The starting design is a helical minibinder of 75 residues, set against a phosphotransacetylase from Blastococcus. Every structure and binding outcome described here comes from computation, not from measurement.

Target sequence: MSVAPVCPRCGEQLVVRPGSTAQAWCHLHGAVTPLHHTVLVAHDAISAVTADARVPAWVPDPMPAGWSVTGMAWGGEPGARAIVVDCAGPAPLGGSAELVLVAEEPGTGVGCGYAGLPGLDPGDVIEGPSSVDVKAAGQHAPLWAVPTSDDRAAFVGEAYGVWLWLVMWPMNAAWLLAEQLELIDLRDRIYPDLPLGPPSEHLLPGN

Starting design: MSEEEKKREEVKKKIVDYFKEAIKKDPEFKEEEYDEAVKGLEEDLDKMSSDHLFKLEKNLDSVSRVILYLYRKRR

Folding the sequences together gives this model.
Amino acid sequence: MSVAPVCPRCGEQLVVRPGSTAQAWCHLHGAVTPLHHTVLVAHDAISAVTADARVPAWVPDPMPAGWSVTGMAWGGEPGARAIVVDCAGPAPLGGSAELVLVAEEPGTGVGCGYAGLPGLDPGDVIEGPSSVDVKAAGQHAPLWAVPTSDDRAAFVGEAYGVWLWLVMWPMNAAWLLAEQLELIDLRDRIYPDLPLGPPSEHLLPGN
Amino acid sequence: MSEEEKKREEVKKKIVDYFKEAIKKDPEFKEEEYDEAVKGLEEDLDKMSSDHLFKLEKNLDSVSRVILYLYRKRR
């Protein structure tokens, strides 16, 4: 089941520019890496994206109680150079929360798109002491907070030699990081018990 | 008071006491900010389910770093 890809920087539907057949042009951002995404996430779609992926597909394990994977997005060829895993569930302080996990090679702009930052890469934010950490595939991964609007919390670091972003809505969902999140790479495991759920609000980047 | 309520109070006190000691040592915290920061922490802990709250007890340094992040972002 195929849907038209979107701009990784703003989530708008991509078009074909004059003189091209590729659907890779954003009217705001020009030529971009097309971001493909699920409608209803399923195990076979996860397997297809991760089979050739150049980057990890991060997911919390254990998943927080009541949380599920609600979508996946990816970009780059050959093999995904950016993978987004979208998760949602009960917020630590009540209500609902959403967690977007991005693994990406430099230059795709995907992580910045979810964080609401200009540019393609995190820039100078990775200086000085880290803000928090997670475990990624059993190793500590320090993370640096990035500036965002007040509706979200965003962090970036490195794992497996590529960028790792965590973006959470609402901002106080950042309390999940105090529980020492552990991430596993879906390329490394068959995960038939991974909870999957209906689409959530922030699978696509933008406002 | 139920056993869960007793444990919640014990864990909250532990977290709050740890945070109070941490901000005394932080050169970026002014003494006039202590009460507001602690009040914000206590309000957040009161809203948490026991499932989330009890996980924090073993991660007090991480808790303090998240509280500092949230306090600074809210300012």

Residues numbered above 75 always belong to the target, and all others named here to the binder. The binder's L41, D44, M48, L56, V63, V66, I67 and L70 gather around the target's W175, which sits on a helix. The binder's fourth helix also reaches neighbouring strands and loops, where R65 forms a salt bridge with D133, Y69 lies against a nonpolar patch, and K73 hydrogen-bonds to the backbone. Each mutant is made from the best design so far, called the working design, and compared with it.

## D44L

D44, in the second helix, rests against L93 and W175 and hydrogen-bonds to the tryptophan. What happens when D44L puts a nonpolar side chain between these nonpolar neighbours?

Predicted binding is greatly reduced. L44 only grazes both residues, the hydrogen bond is gone, and the binder's K47 loses touch with L93. Leucine probably fits this spot less well than the short, polar aspartate.

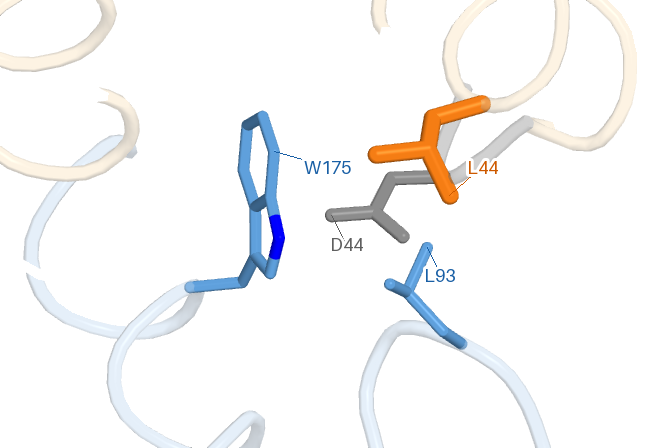
D44L beside the target's L93 and W175, with the old side chain in gray, the new one in orange and target residues in blue. These views use one predicted model apiece and draw its polar contacts as dashes; only those that persist from model to model count as bonds in the text.

## D44F, D51Q and N59L

Unlike D44, with its hold on L93 and W175, D51 hardly meets the target, and N59 only brushes A178, E179 and Q180. How does the design respond to D44F, D51Q and N59L together?

The mutant is far inferior by the score. The model cannot place it reliably, so there are no new contacts to interpret. Losing D44 again is a plausible cause, though the other mutations may contribute.

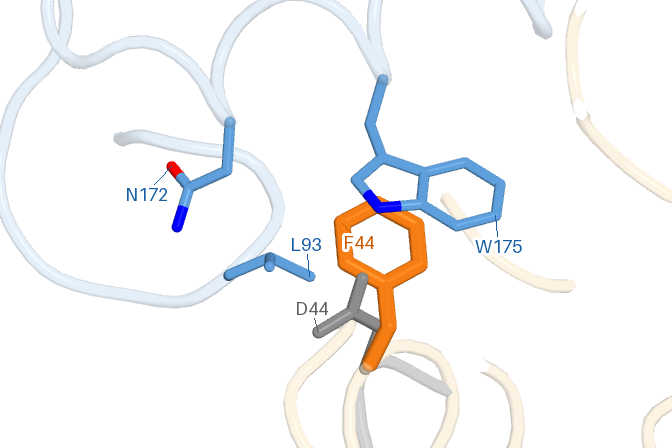
D44F near the target's L93, N172 and W175, with the mutant laid onto the earlier design's pose.

## V63T

V63, in the fourth helix, leans on W175. What comes of V63T, which keeps the branched shape but trades a methyl for a hydroxyl?

Predicted binding is improved, and this becomes the working design. T63 touches W175 and A178 only lightly, while neighbouring S62 gains a hydrogen bond to the backbone of A178. H52 lets go of E179, and L56 of A178. A small shift in pose may be responsible, but the contacts offer no clear explanation.

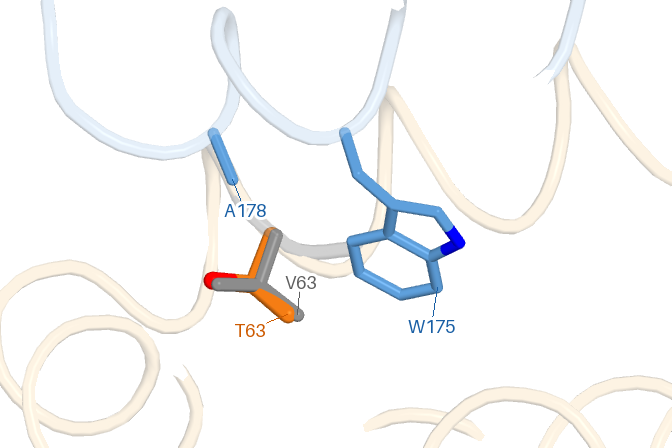
V63T with the target's W175 and A178.

## T63F, Y69F and K73F

T63 skims W175 and A178, and Y69 covers A145, A153, F155 and A174. K73 lies against M171 and hydrogen-bonds to the loop at T148, S149 and R152. What if T63F, Y69F and K73F make them all phenylalanine?

The modelled interface deteriorates sharply. F63 reaches W175, L177 and A178, and F69 meets A145, A153 and M171, but F73 finds no lasting contact. D44 also leaves W175. Phenylalanine cannot replace lysine's bonds to the loop, a likely cost, although this mutant does not separate the mutations.

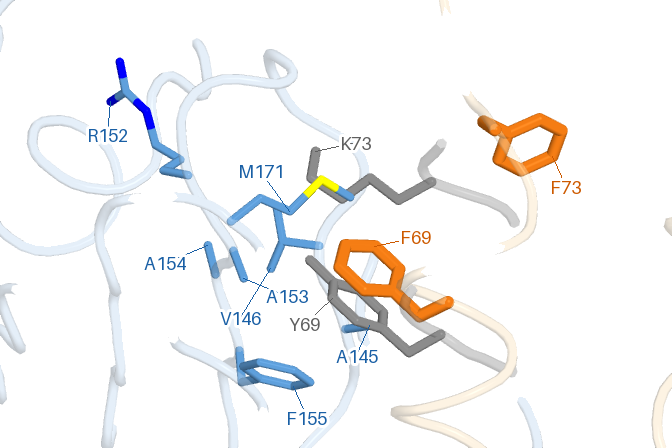
Y69F and K73F among the target's A145, A153, F155 and M171.

## N59L, I67F and L70Y

N59 sits in a loop just within reach of A178. I67 touches W175, and L70 touches both W175 and M171. How do the bulkier side chains of N59L, I67F and L70Y fare?

Predicted binding falls a long way. L59 meets E179 and F67 stays on W175, but Y70 leaves the tryptophan to lie against M171 and N172. D44 loses W175 too. The new rings may crowd this region, though no single mutation can be blamed.

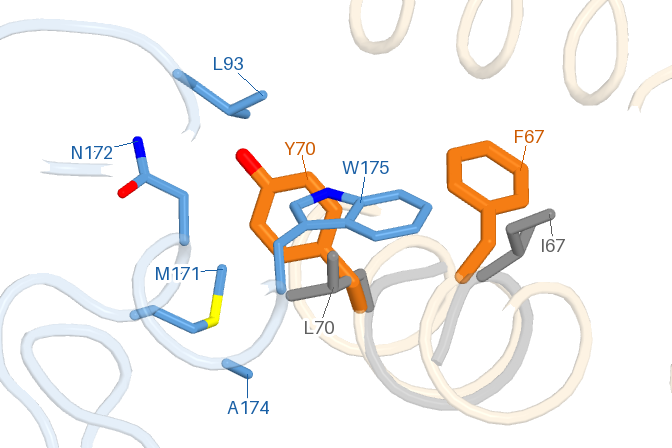
L70Y and I67F around the target's M171, N172 and W175.

## Y69H

Y69 spreads across A145, A153, F155 and A174. What difference does a histidine ring make in Y69H?

This mutant is inferior by the score. H69 keeps A145 and F155 but gives up A153 and A174, while D44 and V66 lose W175. The smaller, more polar ring probably covers this nonpolar patch less well.

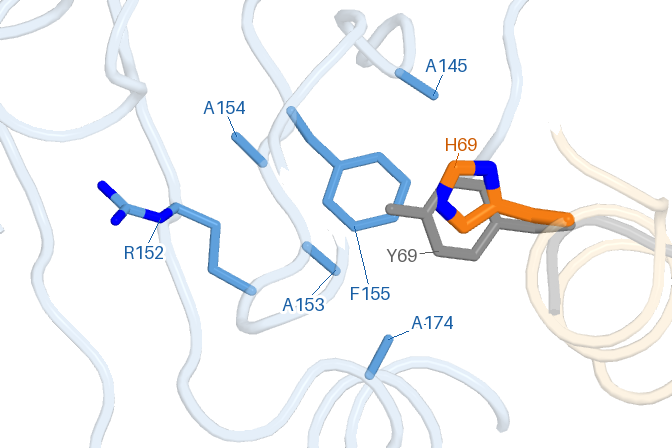
Y69H against the target's A145, A153, F155 and A174.

## L41V

L41, in the second helix, is among the side chains touching W175. What follows when L41V shortens it?

Predicted binding is essentially unchanged, so the working design keeps leucine. V41 no longer holds a contact with the target, but the binder's L45 now meets W175 and may make up the difference.

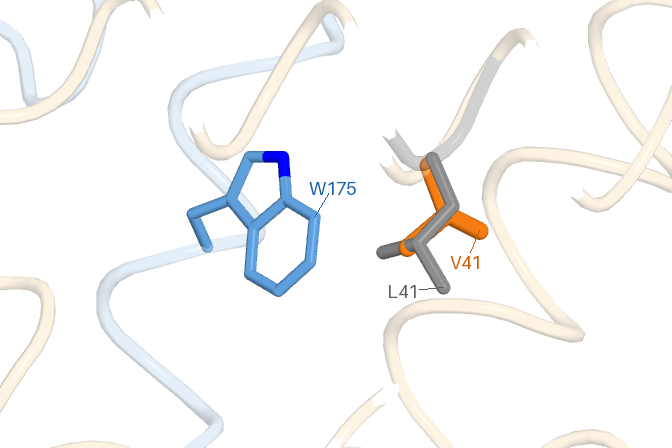
L41V and the target's W175.

## M48Q, H52F and L56V

M48 lies against L93 and W175, H52 against P92 and L176, and L56 against W175. Where do M48Q, H52F and L56V take the design?

The modelled interface suffers badly. Q48 exchanges its nonpolar contacts for a hydrogen bond to the backbone of P92, F52 meets W175 and E179, and V56 only brushes A178. K55 gains a salt bridge with E179, but D44 loses W175 and S62 its bond to A178. Removing methionine and leucine from the tryptophan may outweigh the new polar contacts, though neither mutation is tested alone.

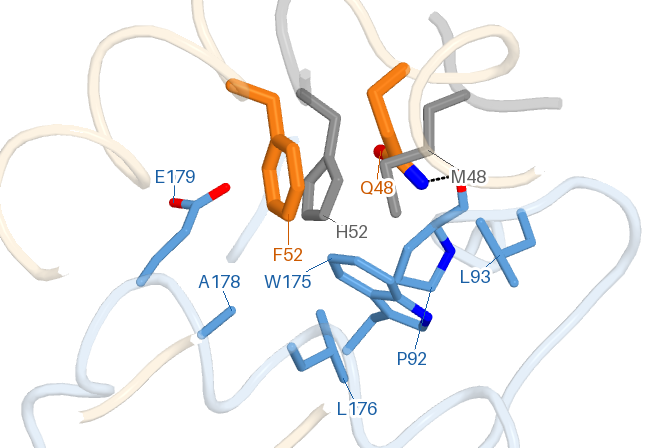
H52F and M48Q near the target's P92, L93, W175 and E179.

## L41V, L70E and K73F

L41 and L70 both touch W175, L70 also meets M171, and K73 bonds to the T148 loop. What is the combined effect of L41V, L70E and K73F?

Predicted binding is heavily reduced. V41 is again out of contact, E70 only skims M171, N172, A174 and W175, and F73 rests on A145 and P147 without the loop bonds. Since L41V was harmless alone, the likely causes are a charge on a nonpolar surface, the missing lysine, or both.

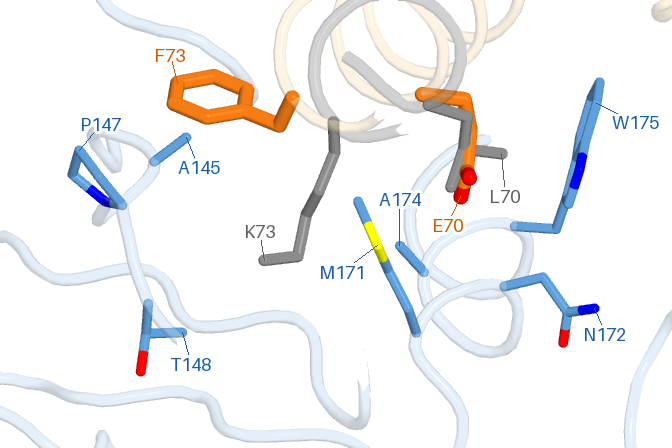
K73F and L70E with the target's A145, P147, T148, M171 and W175.

## S62Y

The small S62 hydrogen-bonds to the backbone of L177 and A178. How does a much larger hydroxyl-bearing residue do in S62Y?

The score is about level, and serine stays. Y62 touches V132, D133, A178 and Q180 and bonds to the backbone of D133 and L177. However, R65 loses its hold on S131 and V132, and V66 on W175, so gains and losses may cancel.

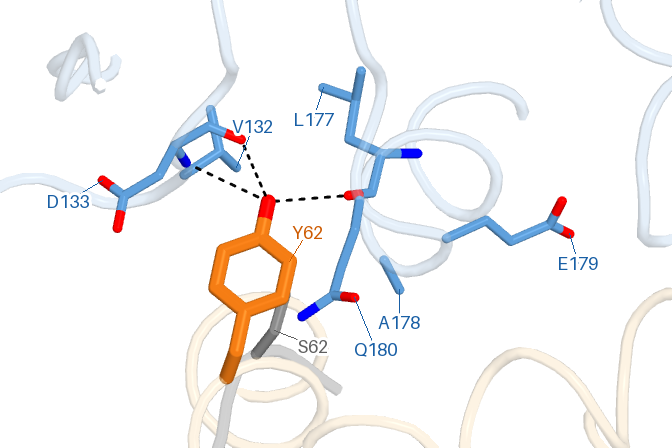
S62Y among the target's V132, D133, L177, A178 and Q180.

## Y69F

Y69 lies over A145, A153, F155 and A174. What happens when Y69F, this time alone, removes its hydroxyl?

Predicted binding holds steady, and the mutation is not kept. F69 covers the same residues, suggesting that the six-membered ring matters more than the hydroxyl. D44 loses its bond to W175 here with no net penalty, so that bond alone may not explain the result for D44L.

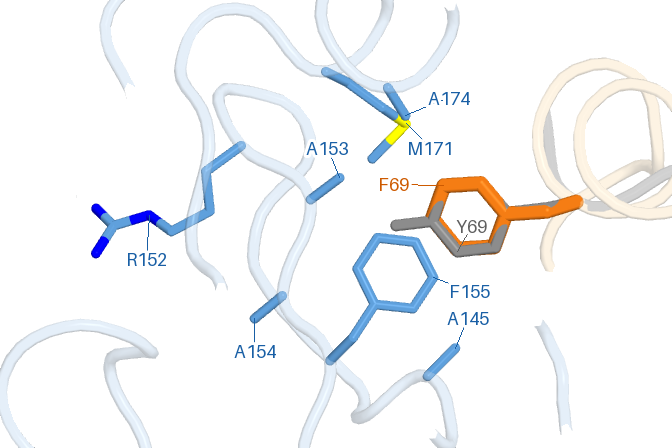
Y69F over the target's A145, A153, F155 and A174.

## K58E

K58, in the third helix, has no persistent contact with the target. Does reversing its charge with K58E matter?

The modelled interface is neither better nor worse, and lysine remains. E58 also stays clear of the target, which probably explains the indifference, although H52 regains a hydrogen bond to E179.

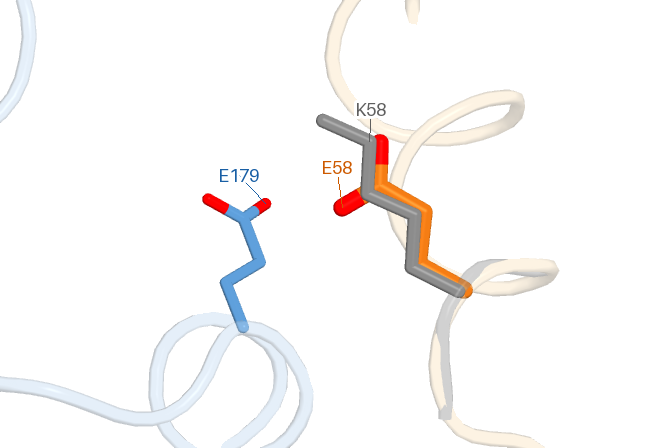
K58E and the target's E179.

## H52M

H52 sits against P92 and L176. What does the flexible, nonpolar side chain of H52M bring?

Predicted binding is about the same, leaving the working design as it is. M52 contacts W175 instead, apparently an even trade.

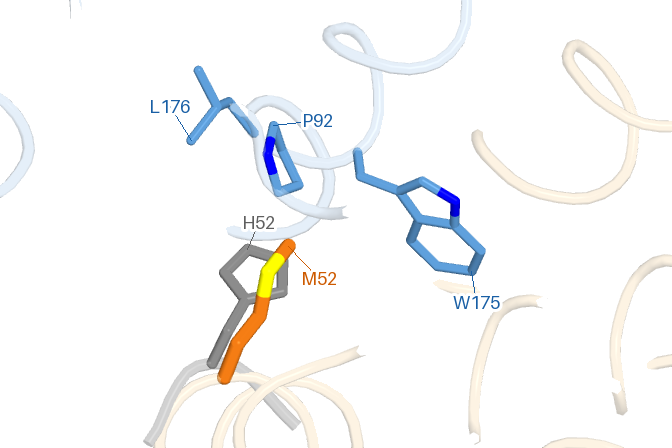
H52M near the target's P92, W175 and L176.

## V66L

V66 nestles against W175, L177 and A178. How does the interface take the extra carbon of V66L?

The result is far inferior by the score. L66 keeps those partners and adds A174, but Y69 loses A174, R65 loses V132, and S62 loses its bond to A178. The site seems sized for valine, with leucine displacing its neighbours.

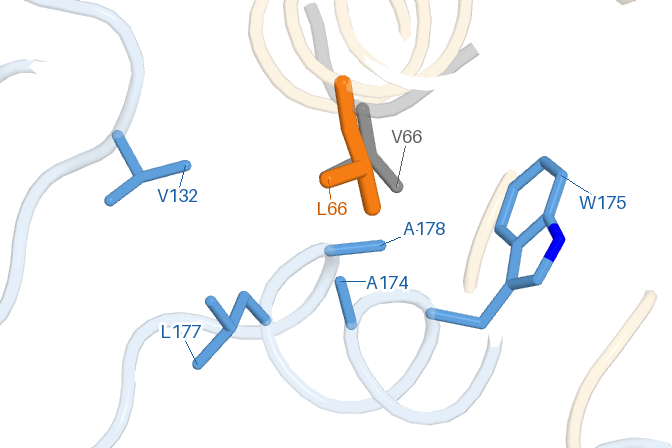
V66L with the target's V132, A174, W175, L177 and A178.

## H52F, S62Q and I67A

H52 touches P92 and L176, S62 bonds to the backbone of L177 and A178, and I67 leans on W175. What do H52F, S62Q and I67A do together?

The modelled interface improves, and all three mutations enter the working design. F52 lies against P92 and W175. Q62 touches V132, D133 and A178 and bonds to the backbone of D133 and L177. A67 still meets W175, while T63 settles onto it and V66 gains A174.

The small alanine may let the helix sit more snugly, and glutamine may bridge strand and helix without tyrosine's bulk. None of the mutations is tested alone, so the credit is shared.

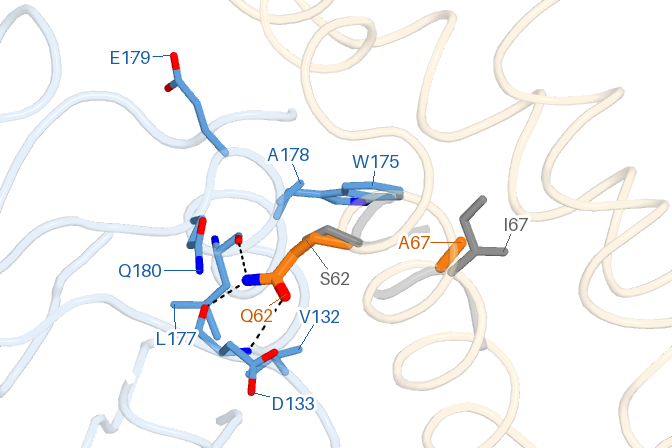
S62Q and I67A with the target's V132, D133, W175, L177 and A178.

## T63V

T63 now rests against W175. What happens when T63V restores the original valine?

Predicted binding is effectively unchanged, and threonine stays. V63 touches W175 too, while F52 gains E179 and N59 bonds to the backbone of A178. Threonine's earlier advantage seems to depend on the surrounding residues.

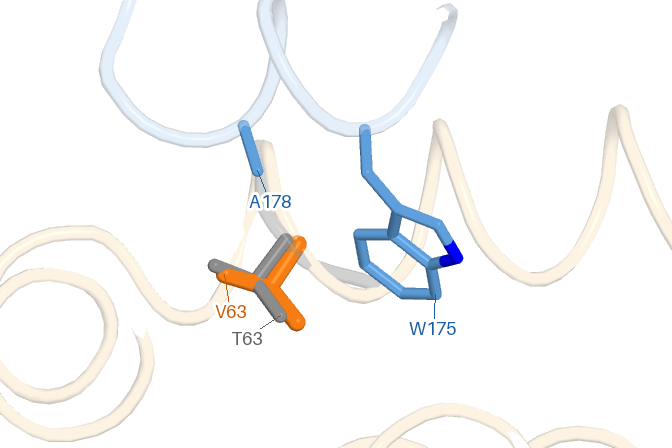
T63V beside the target's W175 and A178.

## What this target wants

The best design carries H52F, S62Q, V63T and I67A. Its interface is modelled with confidence, and its predicted binding is greatly improved over the start.

Final design: MSEEEKKREEVKKKIVDYFKEAIKKDPEFKEEEYDEAVKGLEEDLDKMSSDFLFKLEKNLDQTSRVALYLYRKRR

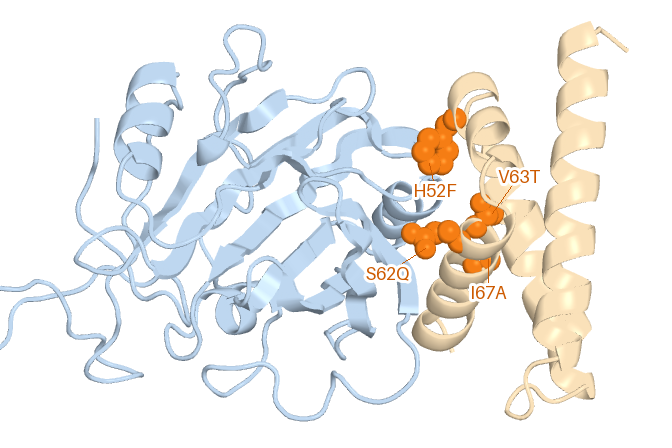
The whole final complex, with the target in pale blue, the binder in pale orange and side chains that differ from the start as orange spheres.

The predictions favor a close-fitting, mostly nonpolar cradle for the target's W175, formed by the binder's M48, F52, L56, V66, A67 and L70, with aspartate at 44 and threonine or valine at 63. Position 69 prefers tyrosine or phenylalanine over the patch around F155. Polar side chains hold the edges: Q62 bonds to the backbone of D133 and L177, R65 pairs with D133 (though it is never mutated), and K73 bonds to the T148 loop. Positions 41 and 58 tolerate the mutations tried.

The predictions disfavor leucine at 44 or 66 and histidine at 69. On weaker evidence from combined mutations, they also argue against phenylalanine at 44, 63 or 73, large rings at 67 and 70, glutamate at 70, and giving up the nonpolar reach of M48 and L56.